The target is a toxin from Brevundimonas.

Target sequence: MKFAFDPGKDASNQEKHGLSLAAVEQGDWTAAFIALDDRWDYGEFRWYAYLPIKGRVHVAVYTERDDVIWMISLRRANPREVRKYDELRTV

Starting minibinder sequence: SKAEIIQKRKELRLEYELKYNSIFGKILKQMQKNGTATKEGKKALKELAKEFIAEAHKLEADESIGLAELKKMFEGMEQYLKDLLEEVKKQ

Structure prediction before any mutation:
């Protein structure tokens, strides 16, 4: 998996959420649940992932361009999202 | 070991999910080029993307499907999307 991000968005994400977008490289993507972010008409597909990073579930929003994952935002999941993740990965 | 097989199944699902999502992005861009990215067309494509995500997780979870057969099923799903992309390019 190849990751990229705009430095300006990385700075904004650190200010808003206390996280570098680069932290997704530490994520357990095989344990992630990826879904289509269809809340808006972005003109492109955007994806979100419930992504474990160092034992804590996060919400990563990104787009894909030329086989590169372009990060848009990263934040810790709230309690409702953690419960949703647990339901999705539990058989 | 059983744990190694489970992890390999998750790795395979992730690999193909990323391939599907990349092709979905290409289909949308081609529809935009053709002037055929109508509200209805985009909705249909988004629903197909959600179905592919659900099916990939369903197949990964189905222990009656061996790893080799699982890969062949994921390859078939990828080929379906590649064929759809080629059809859209002809429009």
């Amino acid at each position: 998996m190849k990751f990229a991000f705009d430095p300006g968005k990385d700075a904004s994400n650190q200010e808003k959420h206390g996280l570098s977008l680069a932290a997704v490289e530490q994520g357990d993507w095989t344990a992630a649940f990826i879904a289509l972010d269809d809340r808006w008409d972005y003109g492109e597909f955007r994806w979100y992932a419930y992504l474990p990073i160092k034992g804590r579930v996060h919400v990563a929003v990104y787009t894909e361009r030329d086989d590169v994952i372009w990060m848009i935002s990263l934040r810790r999941a709230n309690p409702r999202e953690v419960r949703k993740y647990d339901e999705l990965r539990t058989v | 070991s059983k744990a190694e097989i489970i992890q390999k199944r998750k790795e395979l699902r992730l690999e193909y999910e990323l391939k599907y999502n990349s092709i979905f992005g290409k289909i949308l861009k081609q529809m935009q080029k053709n002037g055929t990215a109508t509200k209805e067309g985009k909705k249909a494509l988004k629903e197909l993307a959600k179905e592919f995500i659900a099916e990939a997780h369903k197949l990964e979870a189905d222990e009656s499907i061996g790893l080799a057969e699982l890969k062949k099923m994921f390859e078939g799903m990828e080929q379906y999307l590649k064929d759809l992309l080629e059809e859209v390019k002809k429009q």

All structures and binding outcomes here are computed predictions, not measurements.

## Candidate 1: L28A and K50V

Is the predicted effect of the binder changes L28A and K50V on affinity enhancing, neutral or detrimental?

Result: Detrimental. In the binder's first helix, L28 rests against target E44 and F45, while the shorter alanine reaches only F45. In the second helix, K50V gives up a salt bridge to target D38. Either loss could matter, and the starting sequence remains the working design.

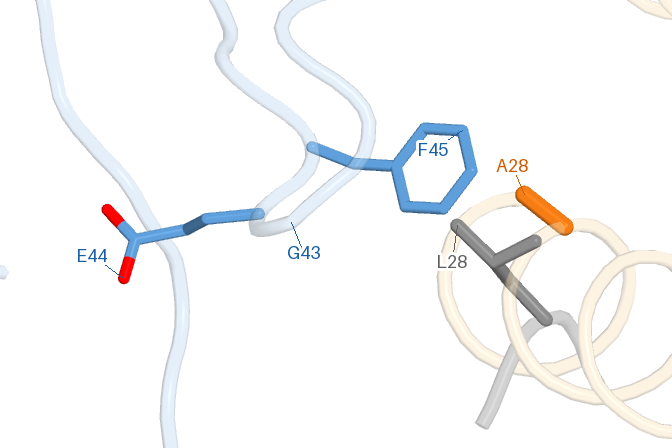
L28A beside target G43, E44 and F45, with the old side chain in gray, the new one in orange and target residues in blue. Dashes in these pictures mark polar contacts in a single prediction; the discussion ignores those that don't recur across predictions.

## Candidate 2: R13E and L18Y

Weaker or stronger: how is binding predicted to shift with R13E and L18Y?

Result: Much weaker. In the working design's first helix, R13 hydrogen-bonds to the backbone of target T30, and L18 touches target M1. Glutamate cannot donate that bond, and tyrosine needs more room than leucine. Both explanations are tentative, since this candidate cannot be placed reliably on the target. Neither change is kept.

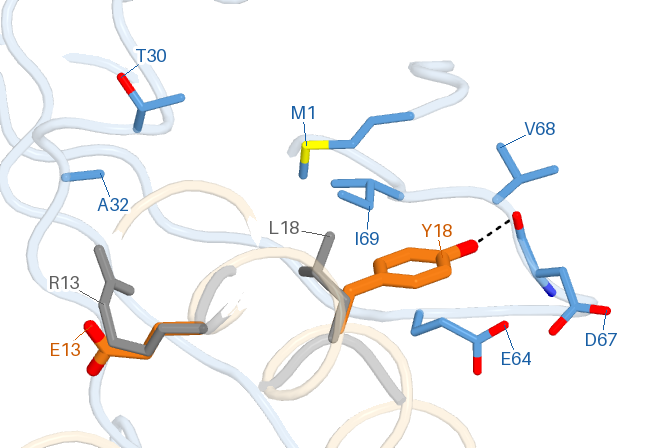
R13E and L18Y, with target residues including M1, T30 and I69.

## Candidate 3: R13F and K50H

Would you expect R13F and K50H to loosen the binder's hold?

Result: Yes, the predicted hold loosens sharply. Binder F13 loses the hydrogen bond to target T30 and finds no lasting partner. Binder H50 leans on target L36 in place of the salt bridge to D38. The new packing apparently cannot repay the lost polar contacts, and the pair is dropped.

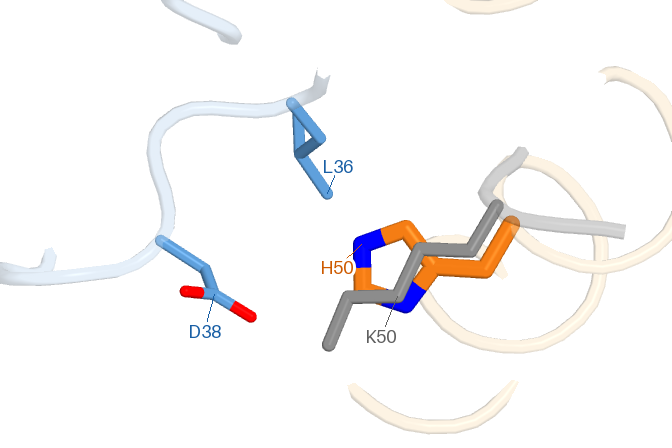
K50H near target L36 and D38.

## Candidate 4: F24Y and L28Y

Would you rate F24Y with L28Y as positive, negative or null for predicted affinity?

Result: Negative, most likely. Both first-helix tyrosines reach further, Y24 to target W47 and Y28 to target G43. However, binder S22 and Q32 lose their hydrogen bonds to target E64 and the G43 backbone, respectively. The added bulk may unsettle the helix's fit. The working design stays as it is.

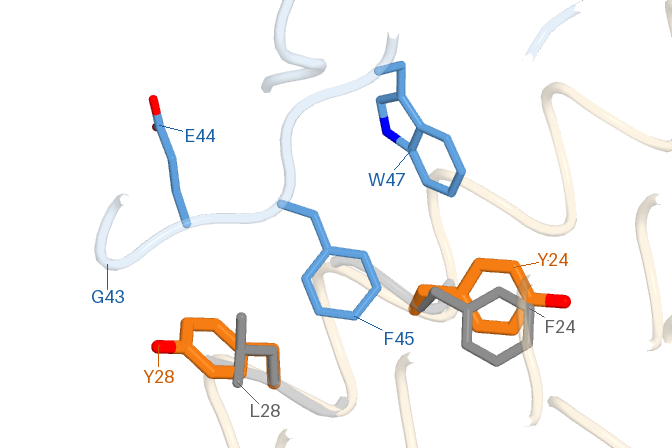
F24Y and L28Y alongside target G43, E44, F45 and W47.

## Candidate 5: L18F and S22F

Is the version with L18F and S22F predicted to bind better than the working design?

Result: No, it is predicted to be a far poorer binder. Binder F18 extends beyond target M1 to W29, I34, Y62 and I69. Binder F22 lacks serine's hydroxyl, bonds to target E64 through backbone and lies against D66 and D67. A greasy ring among acids may be costly, though the two effects cannot be separated. Both changes are discarded.

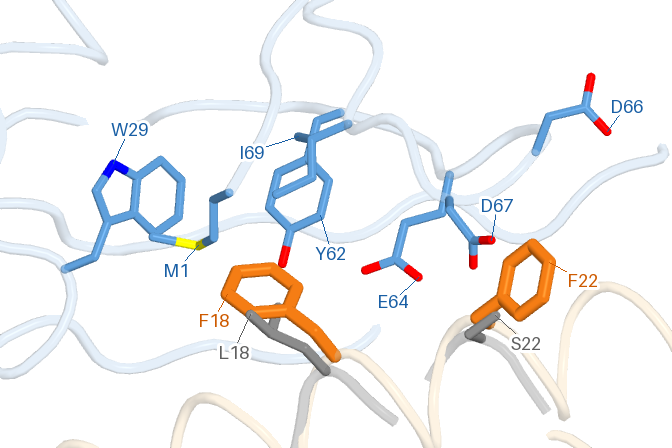
L18F and S22F among target M1, W29, Y62, E64, D66, D67 and I69.

## Candidate 6: L14R and N21D

Should L14R and N21D go into the next round of affinity maturation?

Result: No, they seem to undermine predicted binding severely. In the working design, L14 sits against target W29 and T30, and N21 against target W47. Placing charges beside these tryptophans is plausibly unfavorable, but the candidate has no dependable bound structure to confirm it.

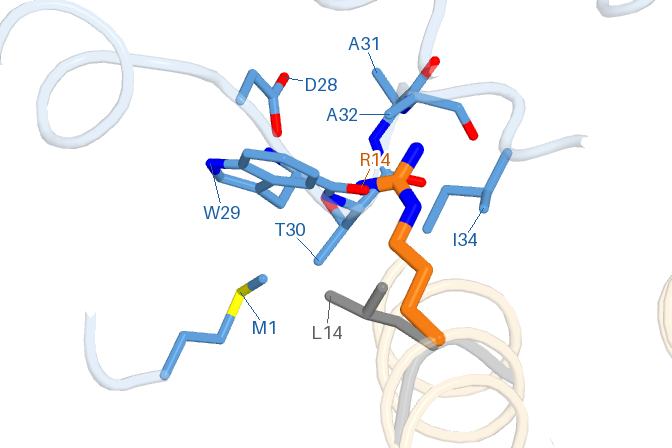
L14R laid onto the working design's pose, near target W29, T30 and I34.

## Candidate 7: Q7T and H57F

How would you classify Q7T with H57F for predicted affinity: enhancing, neutral or detrimental?

Result: Detrimental. Early in the binder's first helix, threonine loses the hydrogen bond that Q7 makes to target T30. In the second helix, F57 meets target F33 just as histidine does. Lost hydrogen bonding is a plausible cause, though neither change is tested alone. Both are left behind.

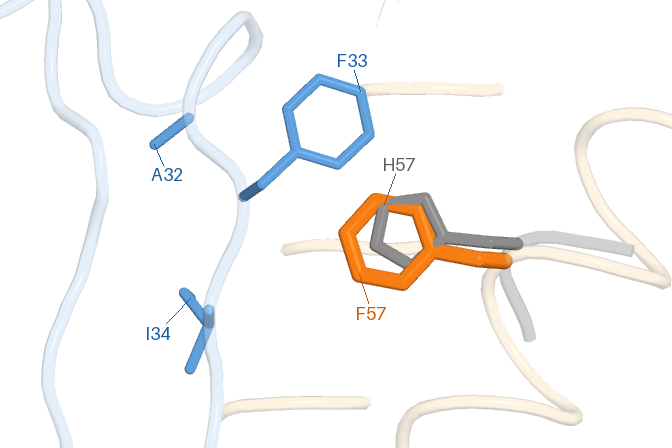
H57F beside target A32, F33 and I34.

## Candidate 8: K50R and I53R

With K50R and I53R, is modelled binding weaker or stronger?

Result: Weaker. Binder R50 keeps the positive charge but only grazes target D38, so the salt bridge goes. Binder R53 retains isoleucine's contact with target A35 and adds a hydrogen bond to the I34 backbone, which apparently does not compensate. Neither arginine is kept.

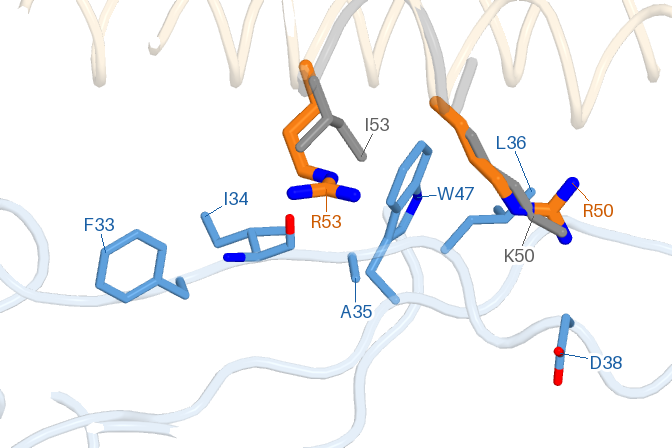
K50R and I53R with target I34, A35, L36 and D38.

## Candidate 9: L28R and K46E

Are L28R and K46E likely to loosen the binder's modelled grip?

Result: Yes, it is predicted to loosen. Binder R28 keeps leucine's contacts and adds a salt bridge to target D41 and a hydrogen bond to the G43 backbone. In the second helix, though, K46E loses contact with target F45 and puts a negative charge near D38. That repulsion may outweigh the gains, and the pair is dropped.

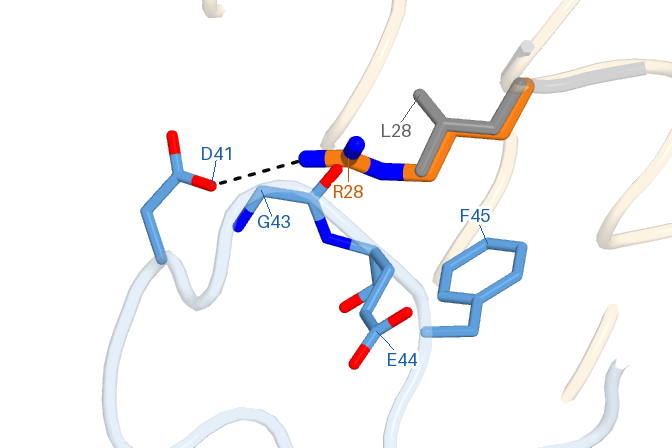
L28R near target D41, G43, E44 and F45.

## Candidate 10: L28M and L45Q

Positive, negative or null: what do L28M and L45Q do to computed affinity?

Result: Probably negative. Binder L28 and L45 both touch target F45, from different helices. Methionine keeps that contact but loses target E44, while the polar glutamine hardly reaches the ring. Thinner hydrophobic cover may be the cost, despite new contacts elsewhere. The working design keeps both leucines.

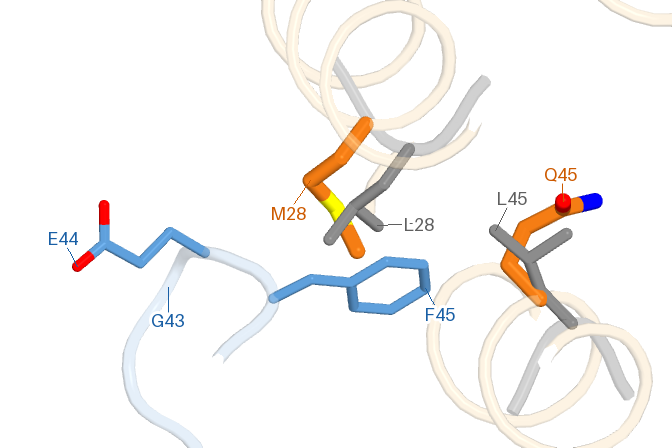
L28M and L45Q around target G43, E44 and F45.

## Candidate 11: S22Y and K42H

Do S22Y and K42H make a better predicted binder than the working design?

Result: No, the prediction is much poorer. Binder S22's hydrogen bond to target E64 gives way to a tyrosine that merely brushes E64 and D66. In the second helix, K42H trades a salt bridge with target D41 for contact with W40. Both changes remove partners for target acids, which may explain the drop, and neither is adopted.

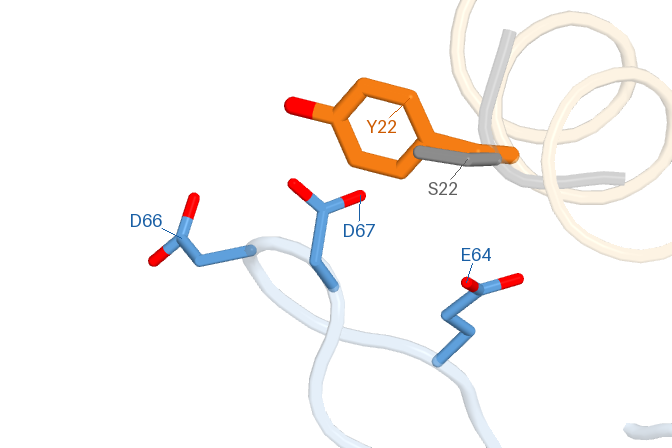
S22Y beside target E64, D66 and D67.

## Candidate 12: R13V and I53V

Do R13V and I53V belong in the next round?

Result: No, they appear to reduce predicted binding. Binder V13 cannot replace arginine's hydrogen bond to the target T30 backbone. Binder V53 loses isoleucine's contact with target A35 and only skims I34. Valine may simply be too short at one or both sites.

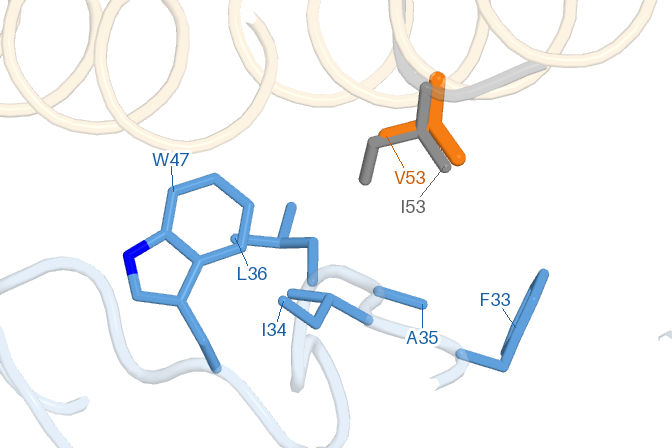
I53V near target I34, A35 and W47.

## Candidate 13: E11Q and L18F

Are E11Q and L18F together enhancing, neutral or detrimental for modelled affinity?

Result: Strongly detrimental. In the binder's first helix, Q11 settles against target T30, which E11 scarcely reaches. Binder F18 again spreads from target M1 to W29, I34 and I69. These added contacts do not explain the outcome. L18F is suspect because candidate 5 shares it, but it is never tested alone. Both changes are set aside.

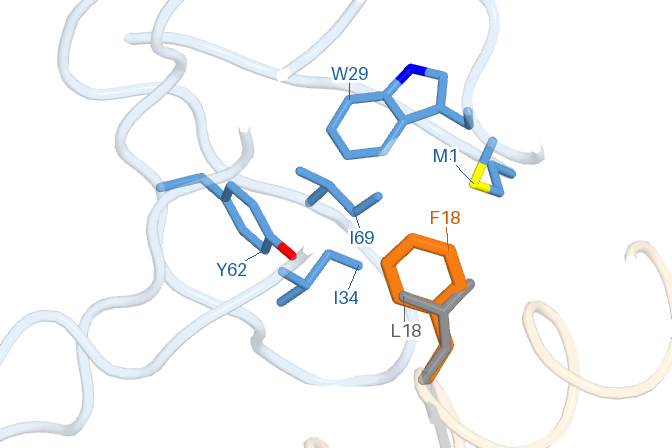
L18F among target M1, W29, I34, Y62 and I69.

## Candidate 14: S22M and L45Q

Should we expect weaker or stronger binding with S22M and L45Q?

Result: Weaker, by prediction. Binder M22 lies against target E64 and bonds to it through backbone, but has no hydroxyl to offer. Binder Q45 again nearly loses target F45. The echo of candidate 10 suggests that this ring prefers a nonpolar neighbor there. The working design is still the starting sequence.

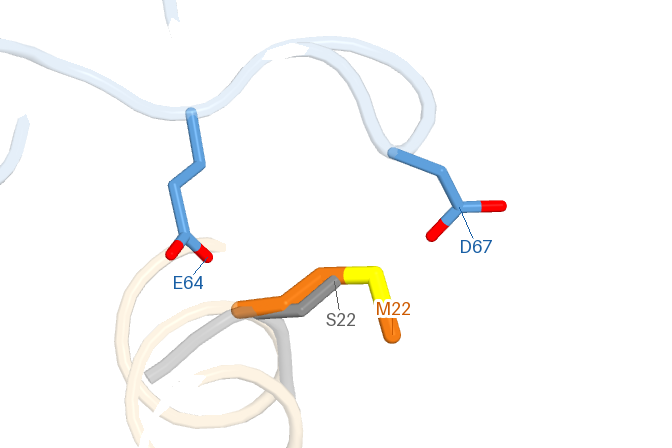
S22M beside target E64 and D67.

## Candidate 15: K10R and N21I

Would you expect K10R and N21I to loosen the hold on the target?

Result: No, they tighten the predicted hold. Binder R10 rests on target T30, which lysine only brushes, although it also nears the positive target R89. Binder I21 keeps contact with target W47 and adds E64. Binder L14, K50 and I53 gain packing too, while S22 loses its bond to target E64. A closer overall fit may be responsible, and both changes enter the working design.

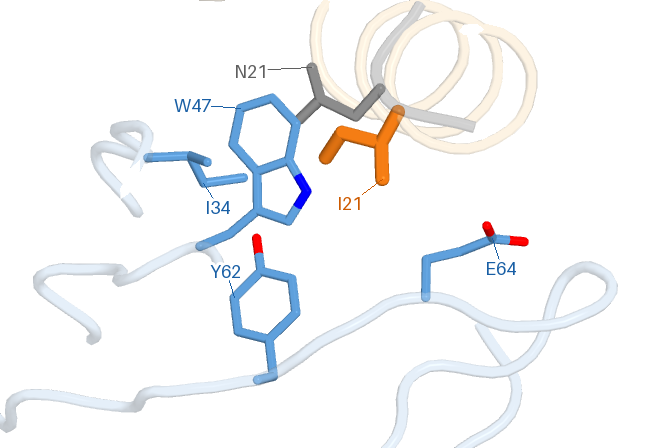
N21I with target I34, W47, Y62 and E64.

## Candidate 16: E17I and I21Q

How do E17I and I21Q rate for predicted affinity: positive, negative or null?

Result: Positive, most likely. In the binder's first helix, E17 hardly meets target I34, whereas isoleucine gives it a hydrophobic partner. Binder Q21 stays against target W47 and exchanges contact with E64 for packing and a hydrogen bond with Y62. Elsewhere, binder R13 gains a bond to the target A32 backbone, and binder K46 a salt bridge to target D38. Either change could be helping, and both join the working design.

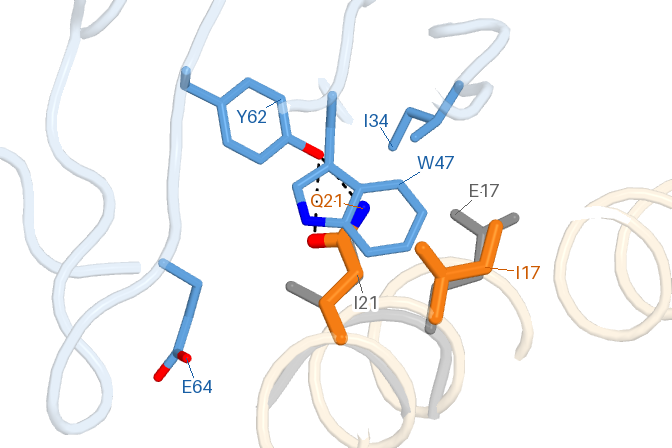
E17I and I21Q near target I34, W47, Y62 and E64.

## Candidate 17: L45V and K46M

Is the version with L45V and K46M expected to bind better than the working design?

Result: No, they are predicted to be on par. Binder V45 preserves leucine's nonpolar contact with target F45. Binder M46 gives up the salt bridge to target D38 but lies against both L36 and D38, suggesting that a positive charge is dispensable here. The working design keeps L45 and K46.

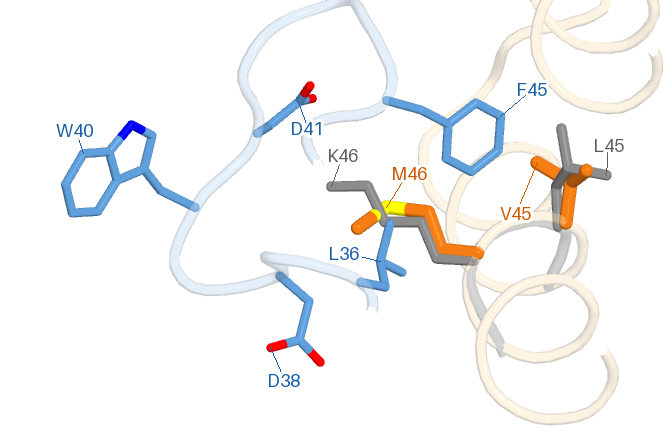
L45V and K46M with target L36, D38 and F45.

## Candidate 18: L14V and Q21M

Should L14V and Q21M be carried into further affinity maturation?

Result: No, they seem to weaken computed binding. Binder V14 still touches target T30 but loses W29. Binder M21 stays against target W47 and Y62, without glutamine's hydrogen bond to Y62. The shorter reach, the missing bond or both could be responsible.

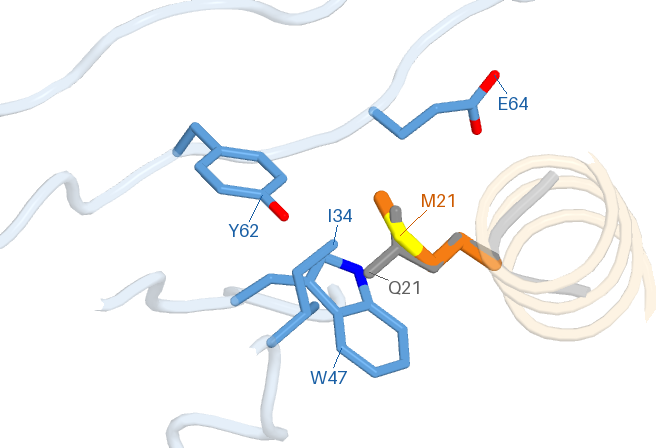
Q21M beside target I34, W47, Y62 and E64.

## Candidate 19: I17V and H57Y

Enhancing, neutral or detrimental: what is the predicted effect of I17V and H57Y on affinity?

Result: Neutral. Binder V17 still reaches target I34. Binder Y57, like histidine, touches target F33 and hydrogen-bonds to the I34 backbone. It also bonds to the target A32 backbone as binder R13 lets go of it, which may be an even trade. The working design is unchanged.

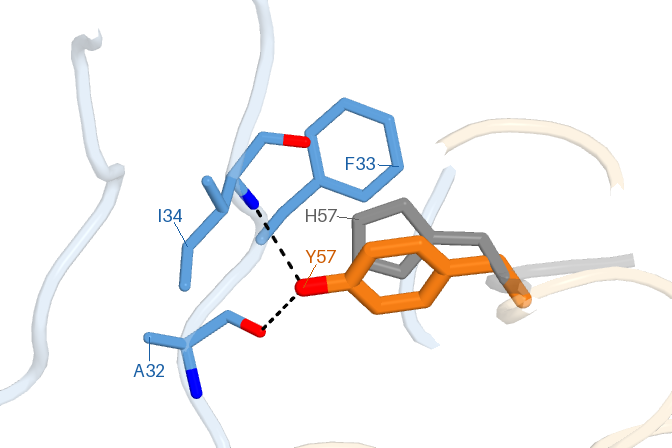
H57Y alongside target A32, F33 and I34.

## What this target wants

The best design overall is candidate 16, which differs from the start by K10R, E17I and N21Q and is predicted to bind far better.

Final sequence: SKAEIIQKRRELRLEYILKYQSIFGKILKQMQKNGTATKEGKKALKELAKEFIAEAHKLEADESIGLAELKKMFEGMEQYLKDLLEEVKKQ

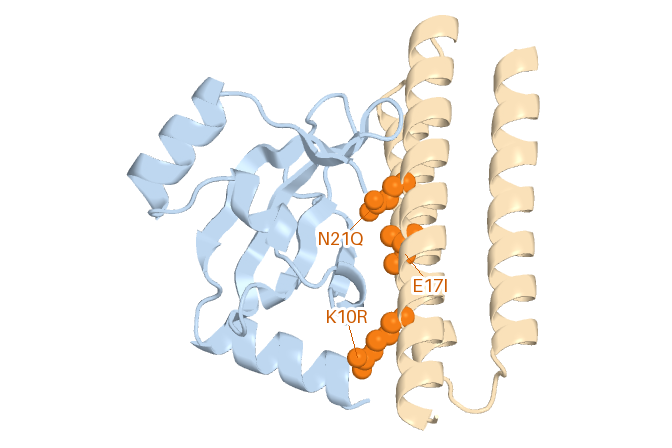
The final complex, with the target in pale blue, the binder in pale orange and side chains that differ from the start as orange spheres.

The predictions favor a binder that covers the target's exposed hydrophobic residues with nonpolar side chains. Binder L14 meets target W29, isoleucine or valine at binder position 17 meets target I34, and binder I53 meets target W47. Binder F24, L28 and a leucine or valine at 45 gather around target F45.

They also favor well-placed polar partners: binder Q21 for target Y62, binder R13 for the target backbone at T30 and A32, and binder Q7 and R10 beside target T30. At binder position 57, a ring that can hydrogen-bond, histidine or tyrosine, suits target F33 and the I34 backbone. Binder K42 and K50 complement target D41 and D38, and a small serine at 22 suits the acidic patch around target D67.

The predictions argue against large rings at binder positions 18 and 22, charges at 14 and 21, glutamine at 45, an acid at 46, and replacing R13, L28 or K50. Because every change is tested in a pair, these preferences are inferences. Extra contacts alone are a poor guide, as several candidates gain them and still lose predicted affinity.